# An antibody Fv against the PpiC domain of PrsA

The target was the PpiC domain of the foldase PrsA from Clostridium botulinum: PNTMNVSHILVKTEDEAKKVKKRLDAKEDFAKVAKEVSQDGSKDKGGLLGDISYSDSNLDPTFLKAAIALKEGAISNPVHTQFGYHIIKINS

The starting Fv, numbered sequentially along each chain, was: VH: QITLKESGPTLVKPTQTLTLTCTVSGFSLTDYGVNWIRQPPGKALEWLGVIWPKDYKRYNAAFMSRLTITKDNSKNQVVLTMNNMDPVDTATYYCARMPLSVIPEPLDYWGQGTLVTVSS VL: DIQMTQSPSSLSASVGDRVTITCKASQDISDNLAWYQQKPGKAPKLLIYDASTRFTGVPDRFSGSGYGTDFTFTISSLQPEDIATYFCQQYKSYPLTFGQGTKLEIK

A model of the two together, with the target as the first chain:
Amino acid sequence: PNTMNVSHILVKTEDEAKKVKKRLDAKEDFAKVAKEVSQDGSKDKGGLLGDISYSDSNLDPTFLKAAIALKEGAISNPVHTQFGYHIIKINS
Amino acid sequence: QITLKESGPTLVKPTQTLTLTCTVSGFSLTDYGVNWIRQPPGKALEWLGVIWPKDYKRYNAAFMSRLTITKDNSKNQVVLTMNNMDPVDTATYYCARMPLSVIPEPLDYWGQGTLVTVSS
Amino acid sequence: DIQMTQSPSSLSASVGDRVTITCKASQDISDNLAWYQQKPGKAPKLLIYDASTRFTGVPDRFSGSGYGTDFTFTISSLQPEDIATYFCQQYKSYPLTFGQGTKLEIK
């Protein structure tokens, strides 16, 4: 299997991303937080991006590398890309 | 209300550079990507490229050697520049909004398009 | 590049008819497919995204289905204002690519 199921929340600043991380560490529902604050097109899907190939050439390399490094169920610290700051979750 | 409007010359001579401006309203260029798409007469639409809020860009490889997309957030404008125009580049040019995402998204709002004719 | 093959290229139907247009992708695009309506001289409008989800404000008579490579767009009961060209578009990978369109006319 060369895919992972990925969700994320995109915000503009590192401070916003740190606040998101704190809410998620406090066990708030990831999808609910995404619907409230995410700027990404996946916002209305609770941040769900779906199945992503480990070799996806359409994704930002920094995002992809950070996602690959997470264990199933893990939520990243803020990840900075040209889109802004991400909090990434690996669903499976 | 969300609008996008293309403006620029309607007639360009071969070898000249085309510059088109997409003026947007009802959303911020700091929140959404803007794409350029064209449709040659009687043919399918062709995606040219996209620019995202922090000036990250992606171009269709078929056009990237002569294509530049830039923007000015304070003016709500996205600018397409295409060098070395040829009669085969005659088309209606559209700009369209794309939700910000790390993966490709649908084009939710489009401009009405502007016809550019390339002819001597 | 992912090629999108749309059929038919033109279609003539009566008011009240069920209209079906198909779109085939040259490789698996999951559900990353959109359908657009474009009336003459007007901006294209997004009708369906994620293969089957209606965009805001789109009437219930418009629907889509499919996954992978084969997709179907349906107008359940054709109305006079539905005269337009309809086209599909994949957004699984860049470059974004489009079907050639189906010109729909009322007979």
């Amino acid at each position: 299997p060369n895919t992972m199921n990925v969700s994320h929340i995109l915000v503009k600043t590192e401070d916003e991303a740190k606040k998101v991380k704190k809410r998620l560490d406090a066990k708030e529902d990831f999808a609910k937080v995404a619907k409230e604050v995410s700027q990404d097109g996946s916002k209305d899907k609770g941040g769900l991006l779906g199945d992503i190939s480990y070799s996806d050439s359409n994704l930002d390399p920094t995002f992809l590398k950070a996602a690959i490094a997470l264990k199933e169920g893990a939520i990243s610290n803020p990840v900075h890309t040209q889109f802004g700051y991400h909090i990434i979750k690996i669903n499976s | 209300q969300i609008t996008l409007k293309e403006s620029g010359p309607t007639l360009v001579k071969p070898t000249q550079t085309l510059t088109l401006t997409c003026t947007v309203s009802g959303f911020s260029l700091t929140d959404y990507g803007v794409n350029w798409i064209r449709q040659p007469p009687g043919k399918a639409l062709e995606w040219l490229g996209v620019i995202w809020p922090k000036d990250y860009k992606r171009y269709n490889a078929a056009f990237m050697s002569r294509l530049t997309i830039t923007k000015d957030n304070s003016k709500n404008q996205v600018v397409l520049t295409m060098n070395n125009m040829d009669p085969v580049d005659t088309a209606t040019y559209y700009c369209a909004r794309m939700p910000l995402s790390v993966i490709p998204e649908p084009l939710d709002y489009w401009g009405q398009g502007t016809l550019v004719t390339v002819s001597s | 590049d992912i090629q999108m093959t749309q059929s038919p290229s033109s279609l003539s139907a009566s008011v009240g008819d069920r209209v079906t247009i198909t779109c085939k992708a040259s490789q698996d695009i999951s559900d990353n497919l959109a359908w657009y309506q474009q009336k003459p001289g007007k901006a294209p409008k997004l009708l369906i995204y994620d293969a089957s989800t209606r965009f805001t404000g789109v009437p219930d008579r418009f629907s889509g289905s499919g996954y992978g490579t084969d997709f179907t767009f349906t107008i359940s009961s054709l109305q006079p204002e539905d005269i337009a060209t309809y086209f599909c578009q994949q957004y699984k990978s860049y470059p974004l690519t489009f079907g050639q369109g189906t010109k729909l006319e009322i007979k």

Every structure and binding outcome described here was computed, not measured.

## Heavy CDR2 and the flank of heavy CDR3

The affinity of the heavy K54Y+R58Y mutant was estimated to be far lower than that of the starting design, which remained the parent sequence. Heavy Lys54 had rested against target Gln82, and heavy Arg58 had hydrogen-bonded to the backbone of target Asn58. With tyrosines replacing both flexible, positive side chains, the Fv could not be placed reliably on the target, so there were no new contacts to show which substitution was responsible.

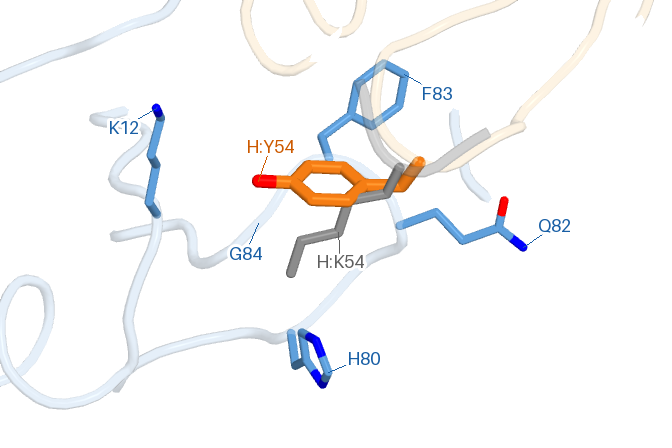
Heavy K54Y near target Gln82 and Phe83, with the old side chain in gray, the new one in orange and target residues in blue. The close-ups each come from a single predicted structure, whose polar contacts are dashed; the text counts only contacts that most of the models share.

For heavy W52Y+E105L, the verdict was a predicted gain in binding, and this mutant became the parent sequence. Heavy Tyr52 met target Phe83 as the tryptophan had. Heavy Leu105 kept the glutamate's contact with target Gly41 but no longer put a negative charge beside target Asp40. Heavy Arg58 also gained a hydrogen bond to the backbone of target Ser57, while heavy Tyr56 left target Phe83. Relief of charge repulsion was a plausible cause, although neither substitution was tested alone.

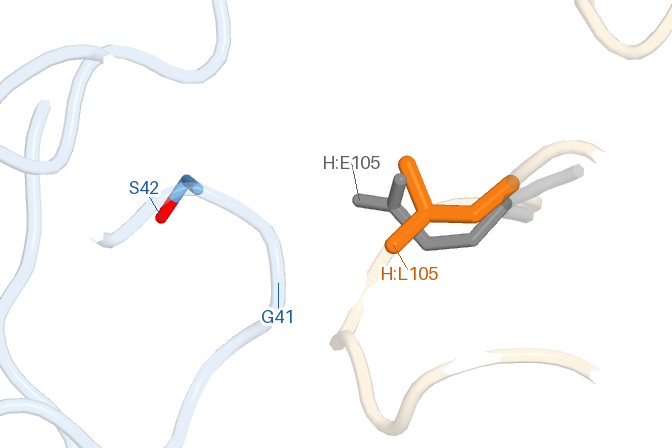
Heavy E105L beside target Gly41 and Ser42.

## Tyrosines facing target Gln82 and Asn58

Between the parent sequence and heavy Y56N + light Y94N, the better predicted binder was by far the parent, which was kept. Heavy Asn56 still touched target Gln82, and light Asn94 preserved both the contact with target Asn58 and the hydrogen bond made through its own backbone. Elsewhere, new hydrogen bonds appeared, but heavy Asp31 lost its salt bridge to target Lys12. The smaller amides may have covered less surface than the rings, though the contacts did not explain so large a drop.

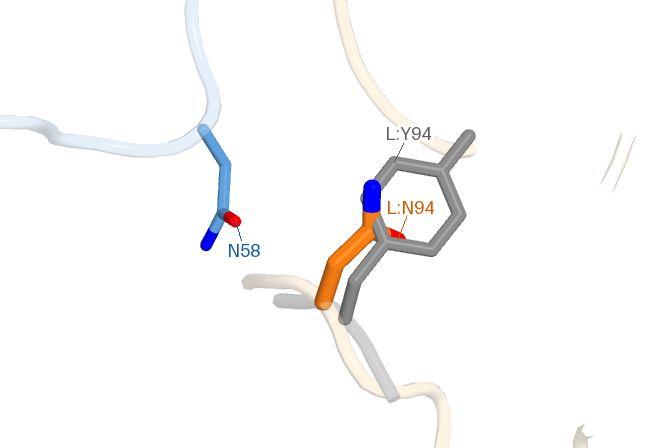
Light Y94N beside target Asn58.

## Heavy CDR3 and the hydrophobic pocket

The call for heavy V102Q + light D50Q was that predicted binding went sharply down, and both substitutions were discarded. Heavy Val102 had sat among target His8, Leu49, Leu59, Phe63 and Phe83, its backbone hydrogen-bonded to target Asp40. Glutamine found the backbone of target Asp60 but lost His8, Leu49 and the Asp40 bond. Light Gln50 still touched target Lys45 without the aspartate's salt bridge, although light Asp31 formed one instead, and light Tyr94 came away from target Asn58. A polar amide in a greasy pocket was probably costly, but its effect could not be separated from the lost charge.

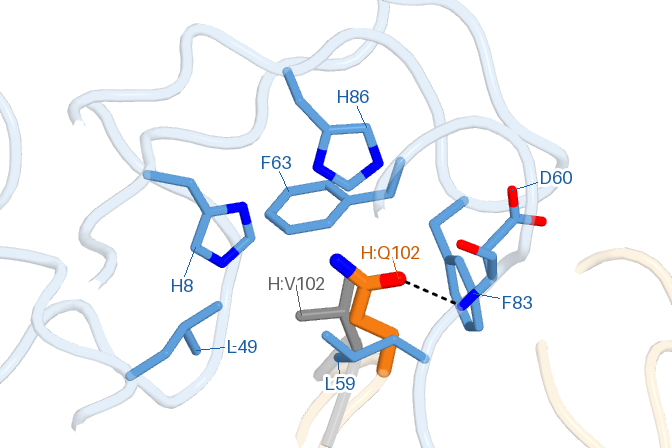
Heavy V102Q among target His8, Leu49, Leu59, Asp60, Phe63 and Phe83.

According to the structural model, heavy R58A+V102I left binding about the same, so the parent sequence stayed. Heavy Ile102 kept all the valine's contacts and also reached target Asp60 and His86. Heavy Ala58 gave up the arginine's bonds to the backbone of target Ser57 and Asn58. Elsewhere, the light chain gained contacts and the heavy chain lost some. The pocket seemed to accept a slightly larger hydrophobe, but the substitutions could have been individually neutral or could have cancelled out.

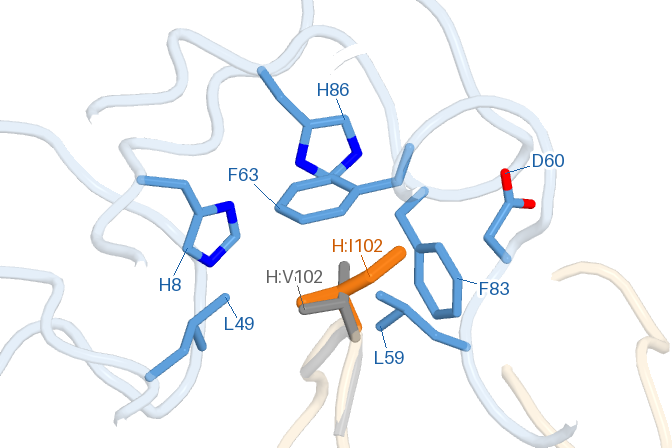
Heavy V102I among target His8, Leu49, Leu59, Phe63, Phe83 and His86.

The estimated affinity of heavy L105H was lower than that of the parent sequence, and leucine was retained. Histidine lay against target Gly41 just as leucine had, but heavy Lys54 lost target Gln82, and heavy Arg58 lost part of its hold on target Ser57 and Asn58. Glycine has no side chain and exposes a flat patch of backbone, which an aliphatic group may have covered more comfortably than a polar ring.

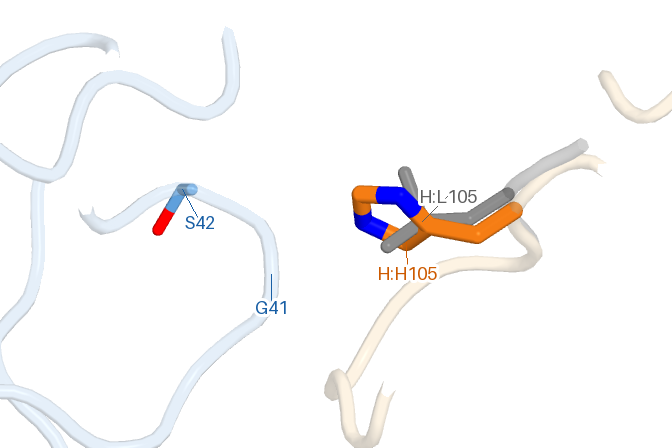
Heavy L105H beside target Gly41 and Ser42.

## Light CDR3 and heavy position 54

Heavy K54S + light K92L was judged a slight loss in predicted binding and was not carried forward. Heavy Ser54 kept the lysine's contact with target Gln82 and added a hydrogen bond to it. Light Lys92 had only grazed target Asp51 and Asn58, and leucine grazed Asn58 alone. Light Asp31 also gained a salt bridge to target Lys45. New polar contacts thus did not guarantee improvement, perhaps because a positive charge near target Asp51 had gone at the same time.

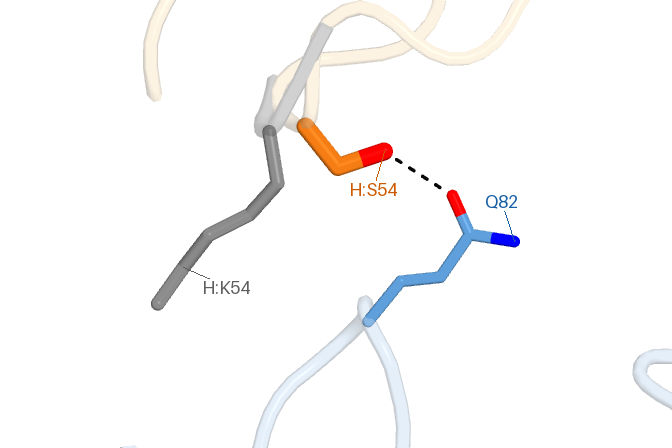
Heavy K54S beside target Gln82.

Of the parent sequence and light S93T, neither was clearly the better predicted binder, so the parent stood. Serine had only brushed target Asn58, whereas threonine hydrogen-bonded to it, and light Lys92 gained a bond to the backbone of target Asp51. The heavy chain, however, lost contacts with target Lys12, Gln82 and Ser57, which may have offset these additions.

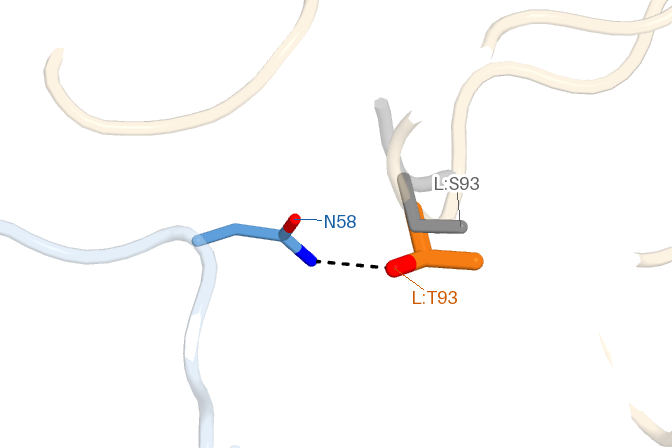
Light S93T beside target Asn58.

For light K92T, computed binding was far down, and lysine stayed. Threonine lost the faint contact with target Asp51 and remained barely within reach of target Asn58. Across the interface, heavy Asp31, Tyr52 and Lys54 parted from target Lys12, Phe83 and Gln82, respectively. Charge alone seemed an incomplete explanation, since the mutant containing leucine here had suffered only slightly. Threonine branches close to the backbone and might have disturbed the loop, but the local contacts did not account for the size of the loss.

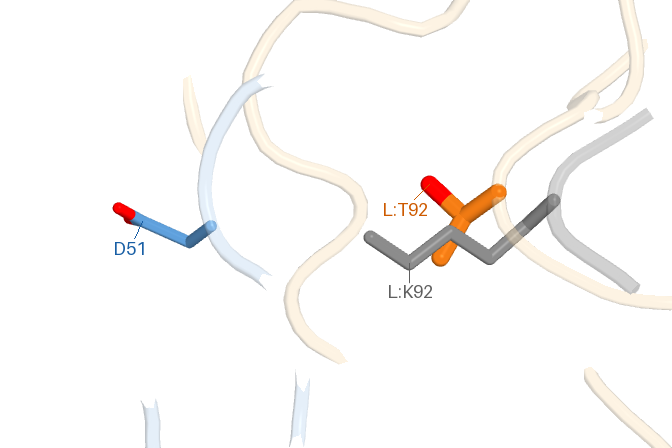
Light K92T near target Asp51.

## Light CDR1 and the base of heavy CDR3

In the model, heavy P106E + light D31W slightly increased binding, and the pair entered the parent sequence. Neither proline nor glutamate at heavy position 106 engaged the target consistently. Light Asp31 had not done so either, but tryptophan lay against target Leu48 and Gly50. Light Lys92 gained a bond to the backbone of target Asp51, while heavy Asp31 lost target Lys12 and heavy Leu100 lost target Leu10. A broad indole could plausibly cover a leucine and the open backbone at a glycine, although this pair did not isolate its contribution.

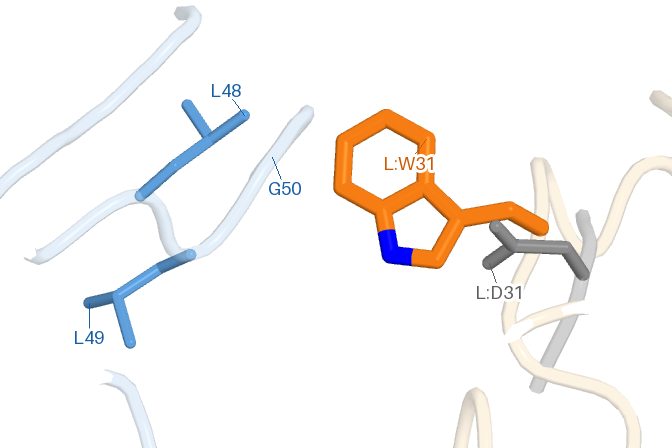
Light D31W beside target Leu48, Leu49 and Gly50.

## Heavy CDR2 at target Gln82 and Phe83

The affinity of heavy Y56Q + light S93T was estimated to be close to that of the parent sequence, and neither substitution was adopted. Heavy Gln56 kept the tyrosine's contact with target Gln82 and added a hydrogen bond. Light Thr93 again bonded to target Asn58, and light Tyr67 gained a bond to target Asp51. A ring therefore seemed dispensable at heavy position 56. The extra hydrogen bonds may have brought little because polar groups must give up bonds to water to form them.

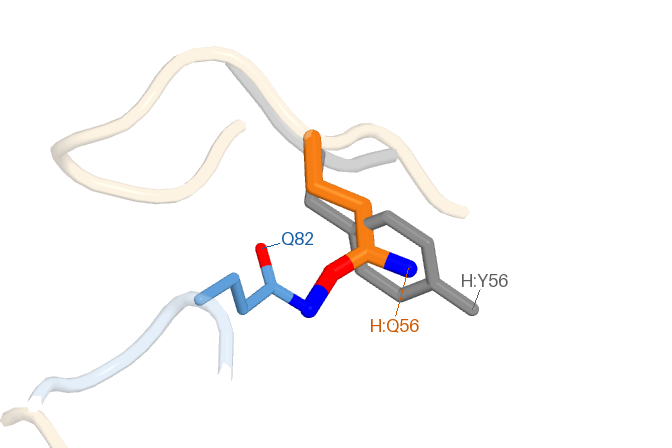
Heavy Y56Q beside target Gln82.

The verdict on heavy K54H was a predicted gain, and histidine joined the parent sequence. By this stage the lysine only skimmed target Gln82. Histidine settled against both Gln82 and target Phe83, although heavy Tyr56 lost its own contact with Gln82. A compact ring probably fitted beside the phenylalanine better than a long, charged side chain.

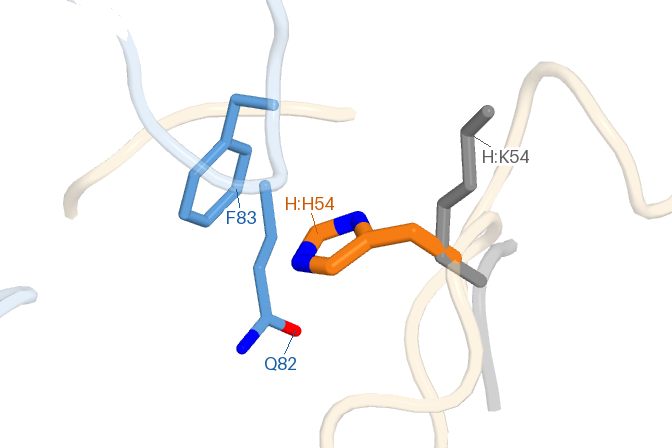
Heavy K54H beside target Gln82 and Phe83.

Between heavy H54V and the parent sequence, the prediction favored neither, and histidine was kept. Valine touched the same target residues, Gln82 and Phe83, while hydrogen bonds around target Ser57 and Asn58 were rearranged. This suggested that the position needed a compact side chain able to reach Phe83, aromatic or not. Serine had not made that contact, and tyrosine may have been too bulky, though both had been tested only alongside other substitutions.

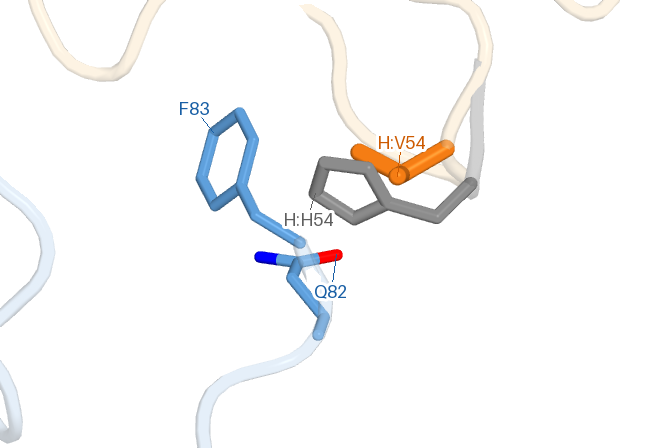
Heavy H54V beside target Gln82 and Phe83.

## Light CDR1 at target Leu48 and Gly50

The call for light W31D was a steep fall in predicted binding, so tryptophan stayed. In this parent sequence the indole covered target Lys45, Leu48 and Gly50, whereas aspartate scarcely reached Lys45. This reversion isolated the light-chain half of the earlier pair and suggested that broad packing suited the patch better than a negative charge. The loss was much larger than the earlier gain, possibly because the rest of the Fv had changed, including heavy positions 106 and 54.

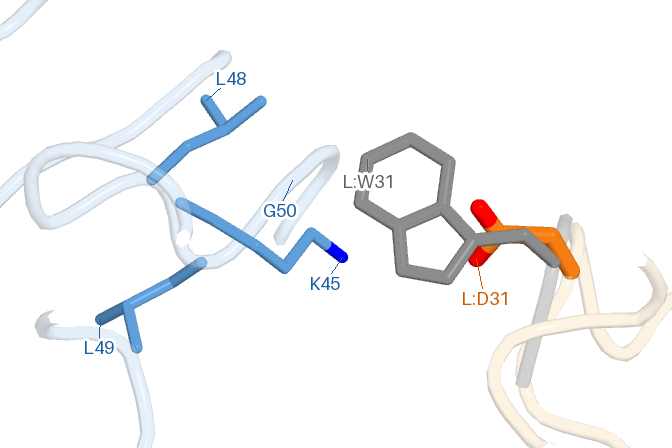
Light W31D beside target Lys45, Leu48 and Gly50.

## The interface as a whole

The best design carried heavy W52Y+K54H+E105L+P106E and light D31W. It was predicted to bind far better than the start, with a confidently modelled interface.

Its sequence was: VH: QITLKESGPTLVKPTQTLTLTCTVSGFSLTDYGVNWIRQPPGKALEWLGVIYPHDYKRYNAAFMSRLTITKDNSKNQVVLTMNNMDPVDTATYYCARMPLSVIPLELDYWGQGTLVTVSS VL: DIQMTQSPSSLSASVGDRVTITCKASQDISWNLAWYQQKPGKAPKLLIYDASTRFTGVPDRFSGSGYGTDFTFTISSLQPEDIATYFCQQYKSYPLTFGQGTKLEIK

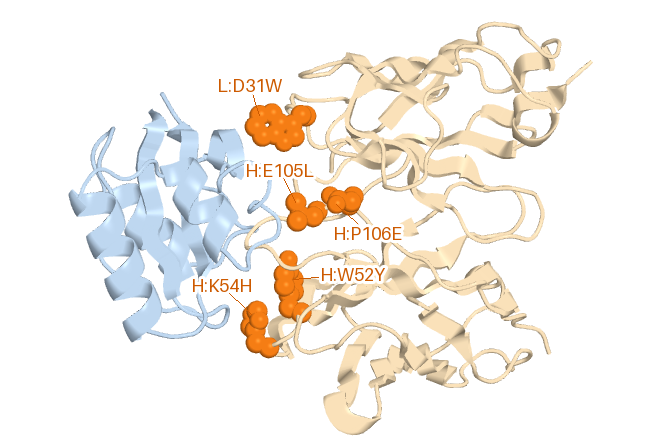
The final complex, with the target in pale blue, the Fv in pale orange and side chains that differ from the start as orange spheres.

The predictions favored an interface centered on heavy CDR3, with valine, or possibly isoleucine, at heavy 102 in the pocket lined by target Leu49, Leu59, Phe63 and Phe83. Heavy Leu100, Ser101 and Ile103 made the neighboring contacts but were never varied. Around this center, the preferred residues were leucine at heavy 105 over target Gly41, histidine or valine at heavy 54 against target Gln82 and Phe83, and tryptophan at light 31 across target Leu48 and Gly50. Lysine was best retained at light 92 near target Asp51. Heavy Tyr52 and Arg58 and light Asp50 and Tyr94 also engaged the target, though their individual worth was not isolated.

The predictions argued against histidine at heavy 105, threonine at light 92 and aspartate at light 31. Less certainly, from paired substitutions, they disfavored an acid near target Asp40, a polar side chain in the pocket, tyrosines at both heavy 54 and 58, and asparagines at both heavy 56 and light 94. Added hydrogen bonds at the rim did not reliably improve predicted binding, whereas well-fitted packing by uncharged side chains tended to.